# Antibody Fv variants against a Bacillaceae transglycosylase

The target is a transglycosylase from Bacillaceae, possibly a single domain of it: MPNVKCDHCANEFEINYQTRTIERDIQLAYFICPNCKQEYHSFYTNAKIRARQDKINELWTKARTTPNQIKVKQIIRRIDGLVEQNKQEMNRLREQYEASN

The starting Fv is: VH: EVQLQESGPSLVKPSQTLSLTCSVTGDSITFDQWSWIRKFPGNKLEYMGYIDPNGVTNYHPSLKSRISITRDTSKNQYYLQLNSVTTEDTATYYCASDFSGVWGAGTTVTVSS VL: DIVLTQSPATLSVTPGDSVSLSCRASQSVNIFLHWYQQKSHESPRLLIKYESILMSGIPSRFSGSGSGTDFTLSINSVETEDFGMYFCQQNYQLPYTFGGGTKLEIK

Co-folded model of the target and the binder:
């Protein structure tokens, strides 16, 4: 396990991710420095992000079983669009919850 | 942005089990297909196997009898276990996100007495 | 297993030259062919996925073409940061496989 160095206390430690519900459908993945207890927030998700991820997974499976080359590229481009939407929404959540502190 | 980092021993004795961890940051481990790939001396790359978003695994046929890929979603980590190693398993091991194409930095593992 | 044969093994060019790198599959991989760049002491970097889809952040001088068994990575006007190793990879049929690589080096 690679060690990271805490920005706050310089302690080196092994990352151990945890997840908590912030409110209703919003989840945060984070880890804690065991020495100084500083939290490091990794990413936020909501129900919309998780549902879009389910669609991405379905489309990826469909692409693997689609013989038409043009249709495969269309599916991949659709996946790319959904992935970009998820990245943008995850960034928006990060800004919302980290700026409001 | 997704970042991957491999960890584990750099030296393993023959007949032992090689165990590696990939720590993923910046994305949920359930959002991608995650793989282990190794680079042998001489620069040959071998795709060892993957674990998909639903936890389903697929392995290289030559490794199927001794490989295991698992994950822990609460730790956002996934793992390689390779049993009964020989000196021919000496390689640099990478973890990778198959959909986004992001790889870890790699960890060199030597199998030697 | 699907064998990917890359040619040439080494390509020596001057910055500003345009080049083409070849990857040939022993049987059809449809468009499930991807191109990676790996520089010394770095991890591989995905350039092109699914034959021709350029990854975000990759300069437009890179392009991919081909289908089935014959694939080409093209670099229009090579820049100094482009020197390094290039690998093709297929994920059409298990086991997924890589080509042996093409080294792009300065003349």
């Amino acid at each position: 396990m690679p060690n990271v160095k805490c920005d706050h206390c310089a302690n080196e430690f092994e990352i151990n991710y945890q997840t908590r519900t912030i409110e209703r459908d919003i989840q945060l993945a984070y880890f804690i420095c065991p020495n100084c207890k500083q939290e490091y927030h990794s990413f936020y998700t909501n129900a919309k992000i998780r549902a879009r991820q389910d669609k991405i997974n379905e489309l990826w499976t469909k692409a693997r079983t689609t013989p038409n080359q043009i249709k495969v590229k269309q599916i991949i481009r659709r996946i790319d669009g959904l992935v970009e939407q998820n990245k943008q929404e995850m960034n928006r959540l990060r800004e919302q919850y980290e700026a409001s502190n | 942005e997704v970042q991957l980092q491999e960890s584990g021993p750099s030296l393993v004795k023959p007949s032992q089990t090689l165990s590696l961890t990939c720590s993923v940051t910046g994305d949920s481990i359930t959002f991608d297909q995650w793989s282990w790939i190794r680079k042998f001396p001489g620069n040959k790359l071998e795709y060892m196997g993957y674990i998909d978003p639903n936890g389903v695994t697929n392995y290289h046929p030559s490794l199927k009898s001794r490989i295991s890929i698992t994950r822990d979603t609460s730790k956002n980590q996934y793992y390689l276990q390779l049993n009964s190693v020989t000196t021919e398993d000496t390689a640099t091991y990478y973890c990778a996100s198959d959909f986004s194409g992001v790889w870890g930095a790699g960890t060199t593992v030597t199998v030697s007495s | 297993d699907i064998v990917l044969t890359q040619s040439p093994a080494t390509l020596s060019v001057t910055p500003g030259d345009s080049v083409s790198l070849s990857c040939r599959a022993s049987q059809s991989v449809n468009i499930f062919l991807h191109w990676y760049q790996q520089k010394s002491h770095e991890s591989p970097r995905l350039l092109i996925k699914y034959e021709s889809i350029l990854m975000s952040g990759i300069p437009s001088r890179f392009s991919g073409s081909g289908s089935g068994t014959d694939f080409t990575l093209s670099i229009n006007s090579v820049e100094t940061e482009d020197f390094g190793m290039y690998f093709c990879q297929q994920n059409y049929q298990l086991p997924y496989t890589f080509g042996g690589g093409t080294k792009l080096e300065i003349k």

All structures and binding outcomes here are predicted by computation, and none has been measured. Binder residues are marked HC (heavy chain) or LC (light chain), unmarked residues are the target's, and numbering is sequential along each chain.

Variant 1. HC D32N/D98F with LC Q93N leaves the modelled interface essentially unchanged. These positions, in CDR-H1, CDR-H3 and CDR-L3, make no steady target contact before or after, which may explain why removing negative charge and adding a ring matters little. The starting design remains the running best.

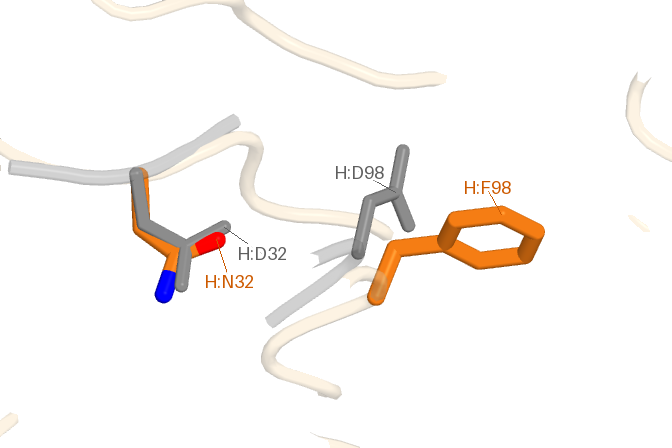
HC D98F and D32N, with no target residue near enough to draw; close-ups show old side chains in gray, new ones in orange and target residues in blue. The close-ups each come from a single predicted structure, whose polar contacts are dashed; the discussion ignores those that don't recur across predictions.

Variant 2. HC D32N/G101S with LC F32I is predicted to be harmful and is dropped. In CDR-L1, the LC F32 ring packs against R64 and V72, whereas isoleucine finds no stable partner. Neither HC site contacts the target. A new hydrogen bond from HC Q33 to R64 apparently fails to offset the lost packing.

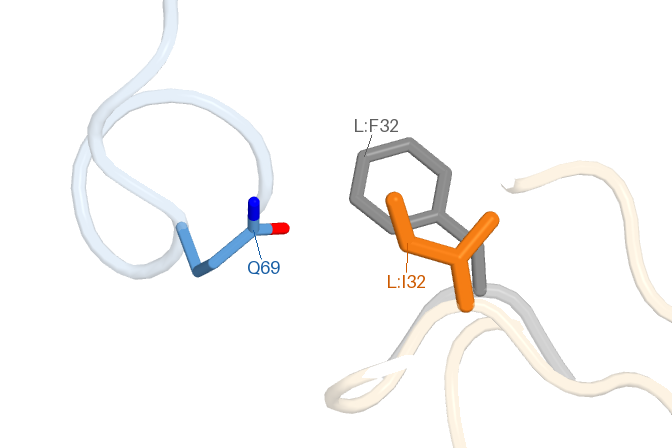
LC F32I near Q69, with the old binder laid onto the new pose.

Variant 3. With HC F31N/Q33N/F99L and LC I53V, the modelled interface deteriorates sharply, and no reliable binding mode emerges. In the running best, HC F31 lies against T45, I49, Q53 and M90, HC F99 against W60, and LC I53 against I76. Shrinking these hydrophobic side chains together is a plausible cause, and the set is discarded.

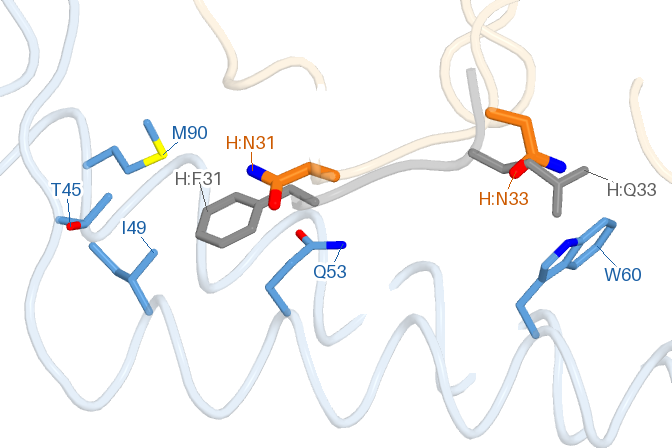
HC F31N and Q33N with T45, I49, Q53, W60 and M90.

Variant 4. HC Q33Y/F99N with LC F32V/I53R is predicted to be very harmful and is also discarded. The complex is too uncertain for new contacts to be assigned. The substitutions replace the groups covering W60, R64, V72 and I76 with smaller or polar ones, and the CDR-L2 arginine may be repelled by nearby R77.

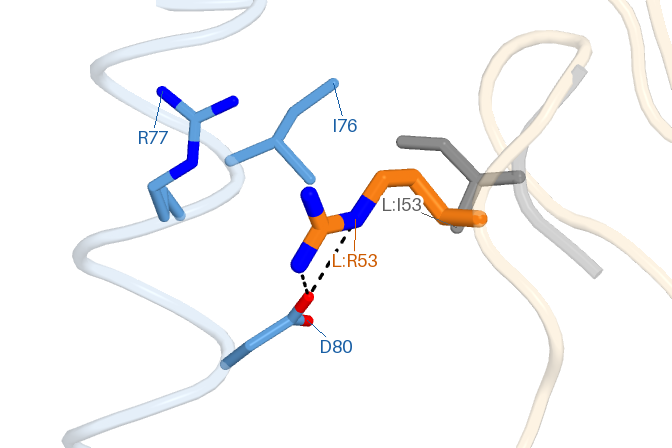
LC I53R with I76, R77 and D80.

Variant 5. HC T30N/Q33I/P53H is predicted to be harmless but brings no gain, so the running best stands. HC N30 only grazes Q53, like the threonine before it, and HC H53 in CDR-H2 keeps the proline's contact with N57. HC I33 adds packing on W60, without evident net benefit.

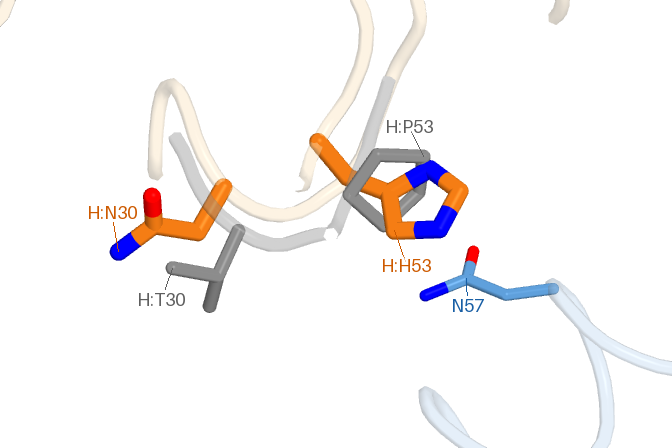
HC P53H and T30N beside N57.

Variant 6. HC D98F/G101S with LC N30D/F32I improves the modelled interface greatly and becomes the running best. The binder shifts. LC I32 packs against K73, replacing the ring's contacts with R64 and V72, and LC D30 gives up the asparagine's hydrogen bond to the P67 backbone. Neither HC site holds a steady contact. The HC framework gains packing on P2 and F31 and a backbone hydrogen bond from HC V24 to Y17, while HC P53 leaves N57. The other substitutions have all appeared without benefit, so LC N30D or the combination may drive the shift.

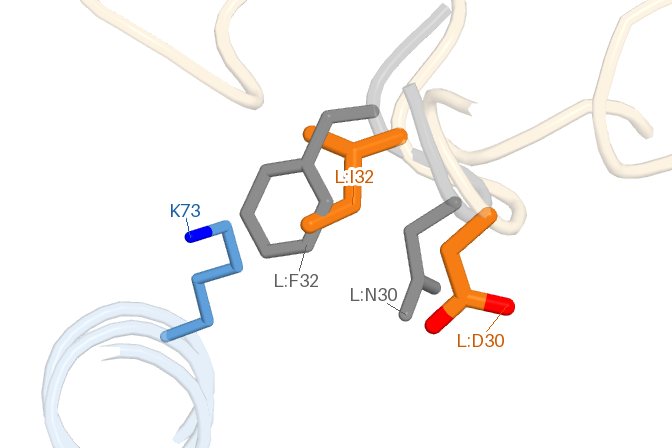
LC F32I and N30D with K73, the old binder laid onto the new pose.

Variant 7. Under HC S28F/S100P the modelled interface deteriorates severely, and the pair is rejected. HC F28 extends the serine's contact with F43 to A29 and T45, while HC P100 loses a marginal touch on K87. The binder moves, however, and the framework contacts just gained disappear. The bulky ring may displace CDR-H1, or proline may distort CDR-H3.

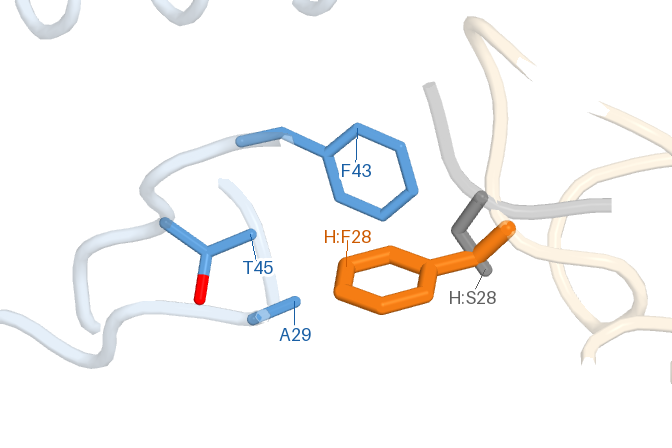
HC S28F with A29, F43 and T45.

Variant 8. HC I29V with LC V29I is predicted to be helpful, giving a new running best. Neither residue contacts the target steadily, before or after. Framework packing on P2 and F31 is lost, as is a hydrogen bond from the HC G26 backbone to R94. The contacts do not explain the gain, though these small size changes could adjust how CDR-H1 and CDR-L1 sit.

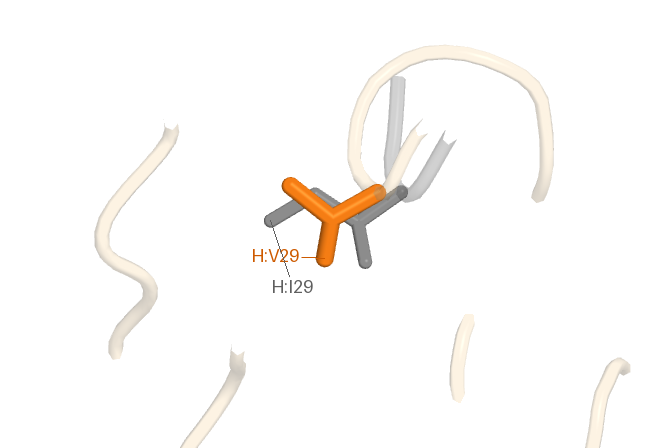
HC I29V, with no target residue near enough to draw.

Variant 9. HC T30R with LC I32F is predicted to be strongly harmful and is not kept. The HC T30 backbone hydrogen-bonds to Q53, but the arginine makes no stable contact, and LC F32 packs on V72 instead of K73. The binder slides, regaining some starting contacts but losing backbone hydrogen bonds to Y17 and S42 and the packing of HC D52 on W60. Those losses probably outweigh the gains.

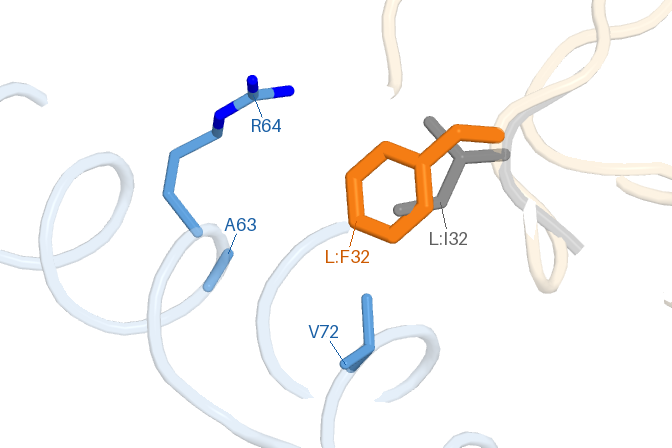
LC I32F with A63, R64 and V72, the old binder laid onto the new pose.

Variant 10. The substitutions HC S28Y/P53S/F99N and LC I53D make the modelled interface deteriorate markedly and are set aside. In the running best, HC F99 nestles among W60, I76, I79, D80 and V83, and HC P53 also rests on W60. Small polar replacements suit this largely hydrophobic patch poorly, which may be why the binder docks differently. HC N99 merely brushes D54, N57 and E58, HC Y28 leaves F43, and LC D53 has no steady partner.

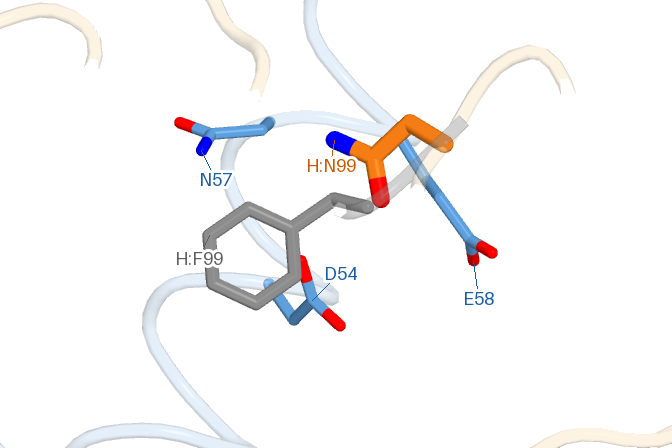
HC F99N with D54, N57 and E58, the old binder laid onto the new pose.

Variant 11. For HC F31G/V56S with LC I32L/S52T, the predicted effect is very harmful, and the running best holds. Glycine cannot reproduce the packing of HC F31 on T45, Q53 and M90, and only skims Q53 and V83. HC S56 and LC L32 retain contact with R64 and K73 respectively, and LC T52 stays off the target, so the missing ring is the likeliest cause.

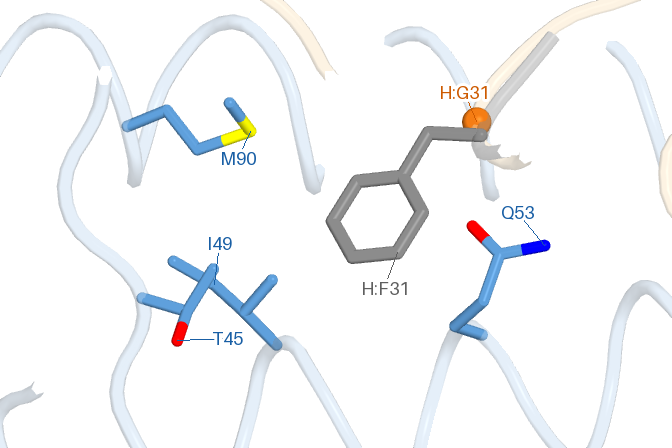
HC F31G with T45, I49, Q53 and M90.

Variant 12. HC D32N/Q33L with LC I32F/L94F leaves the modelled interface about level and is not adopted. HC N32 forfeits the aspartate's salt bridge to K87, HC L33 stays on W60, and LC F94 makes no steady contact. LC F32 packs on K73 and R77, and HC F31 gains contacts with I49 and Q53. Since LC I32F is tolerated here, HC T30R becomes the stronger suspect in variant 9.

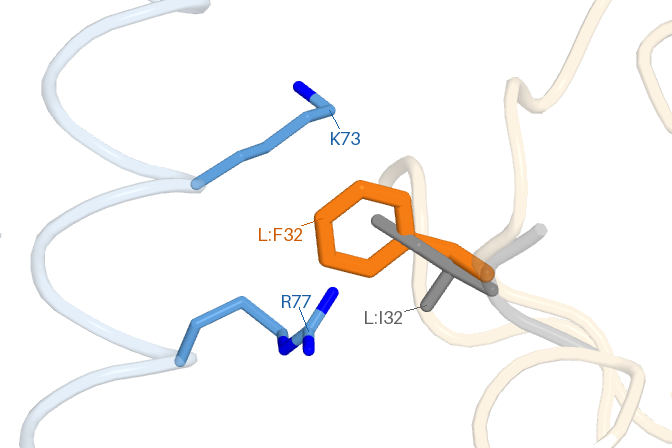
LC I32F with K73 and R77.

Variant 13. With HC N54Y/S100Y and LC Y50Q/Y92W, the modelled interface deteriorates drastically, leaving no dependable pose, and the set is dropped. In the running best, HC N54 hydrogen-bonds to T61 and the N57 backbone, a close polar fit that tyrosine is unlikely to match. LC Y50 packs on R77 and hydrogen-bonds to D80, and LC Y92 rests on K73. Disturbing any of these could contribute.

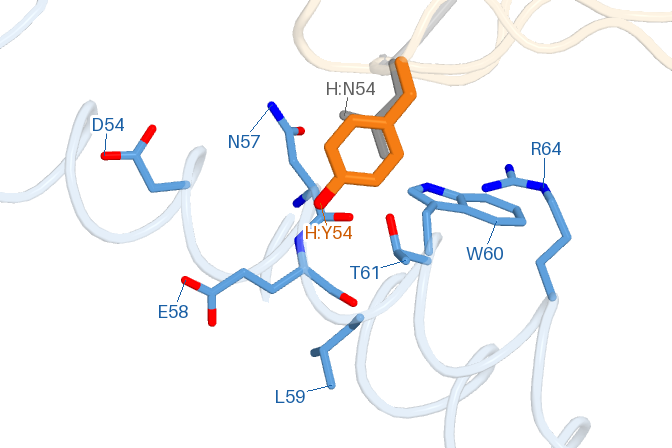
HC N54Y with N57, W60, T61 and R64, the variant laid onto the earlier design's pose.

Variant 14. HC D32N/F99L with LC N91T is predicted to be helpful and becomes the running best. HC L99 keeps only the contact with D80, but neighbouring HC F98 now occupies the patch formed by W60, I76, I79, D80 and V83. This handover may explain why leucine is tolerated here, since variant 3 had aspartate at HC 98. LC T91 has no steady contact. The K87 salt bridge and the LC Y50 hydrogen bond to D80 are lost, while HC T21 regains P2 and the HC F31 backbone bonds to Q53.

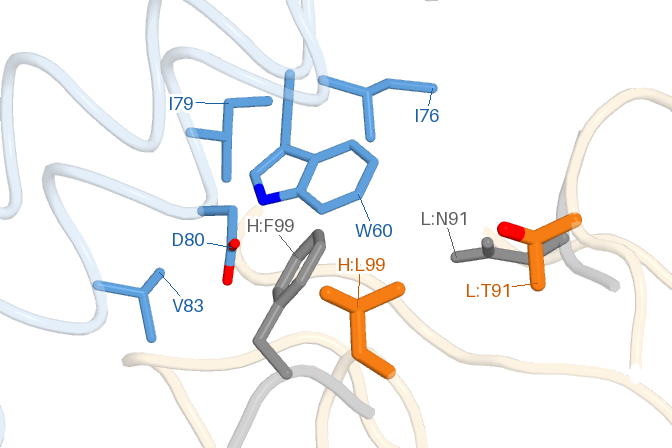
HC F99L and LC N91T with W60, I76, I79, D80 and V83.

Variant 15. HC F31L/F98L/L99F with LC Y50H is predicted to be highly harmful and is rejected. HC L31 keeps Q53 but loses T45. HC L98 retains only W60, and HC F99 reaches just I76 and D80, so swapping the ring's position leaves the patch less covered. LC H50 loses the tyrosine's packing on R77, and backbone hydrogen bonds to S42 and K73 vanish. Reduced aromatic packing at several sites probably contributes.

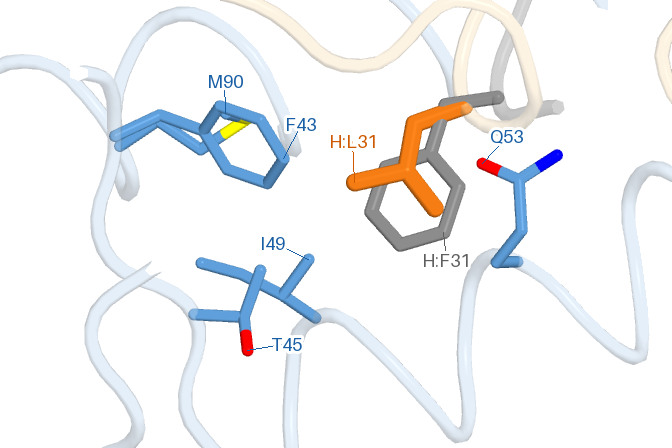
HC F31L with F43, T45, I49, Q53 and M90.

The best design overall is variant 14, whose confidently modelled interface is greatly improved over the start. It carries HC I29V/D32N/D98F/F99L/G101S and LC V29I/N30D/F32I/N91T: VH: EVQLQESGPSLVKPSQTLSLTCSVTGDSVTFNQWSWIRKFPGNKLEYMGYIDPNGVTNYHPSLKSRISITRDTSKNQYYLQLNSVTTEDTATYYCASFLSSVWGAGTTVTVSS VL: DIVLTQSPATLSVTPGDSVSLSCRASQSIDIILHWYQQKSHESPRLLIKYESILMSGIPSRFSGSGSGTDFTLSINSVETEDFGMYFCQQTYQLPYTFGGGTKLEIK

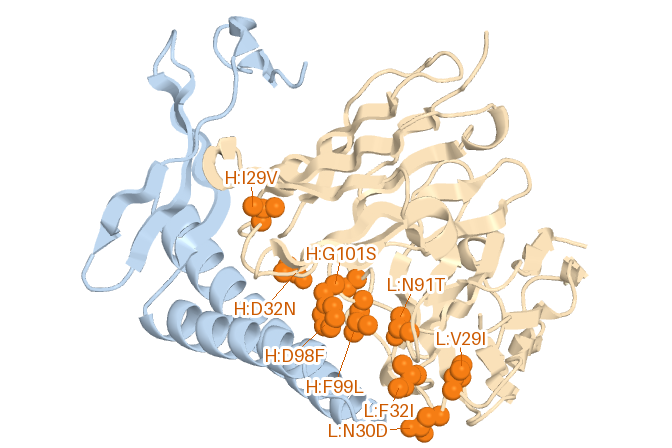
The final complex, with the target in pale blue, the binder in pale orange and side chains that differ from the start as orange spheres.

Although no substitution was tested alone, the predictions favor two aromatic anchors. One is a CDR-H3 phenylalanine, finally HC F98 with leucine beside it, filling the helical patch of W60, I76, I79, D80 and V83. The other is HC F31 against T45 and Q53. Around them, the models favor a compact polar HC N54 at N57 and T61, a hydrophobic LC 32 beside LC Y92 on K73, and LC Y50 on R77. The unvaried HC V24 and HC G26 supply backbone hydrogen bonds to Y17 and S42, while LC K49 pairs with D80 and E84, and HC K75 with E14.

The predictions argue against shrinking HC F31, leaving the W60 patch without a well-seated ring, or placing bulky residues at HC 28 and HC 54 or arginine at HC 30. Extra local packing, as with HC F28, is not expected to help when it costs the backbone hydrogen bonds that accompany the preferred pose.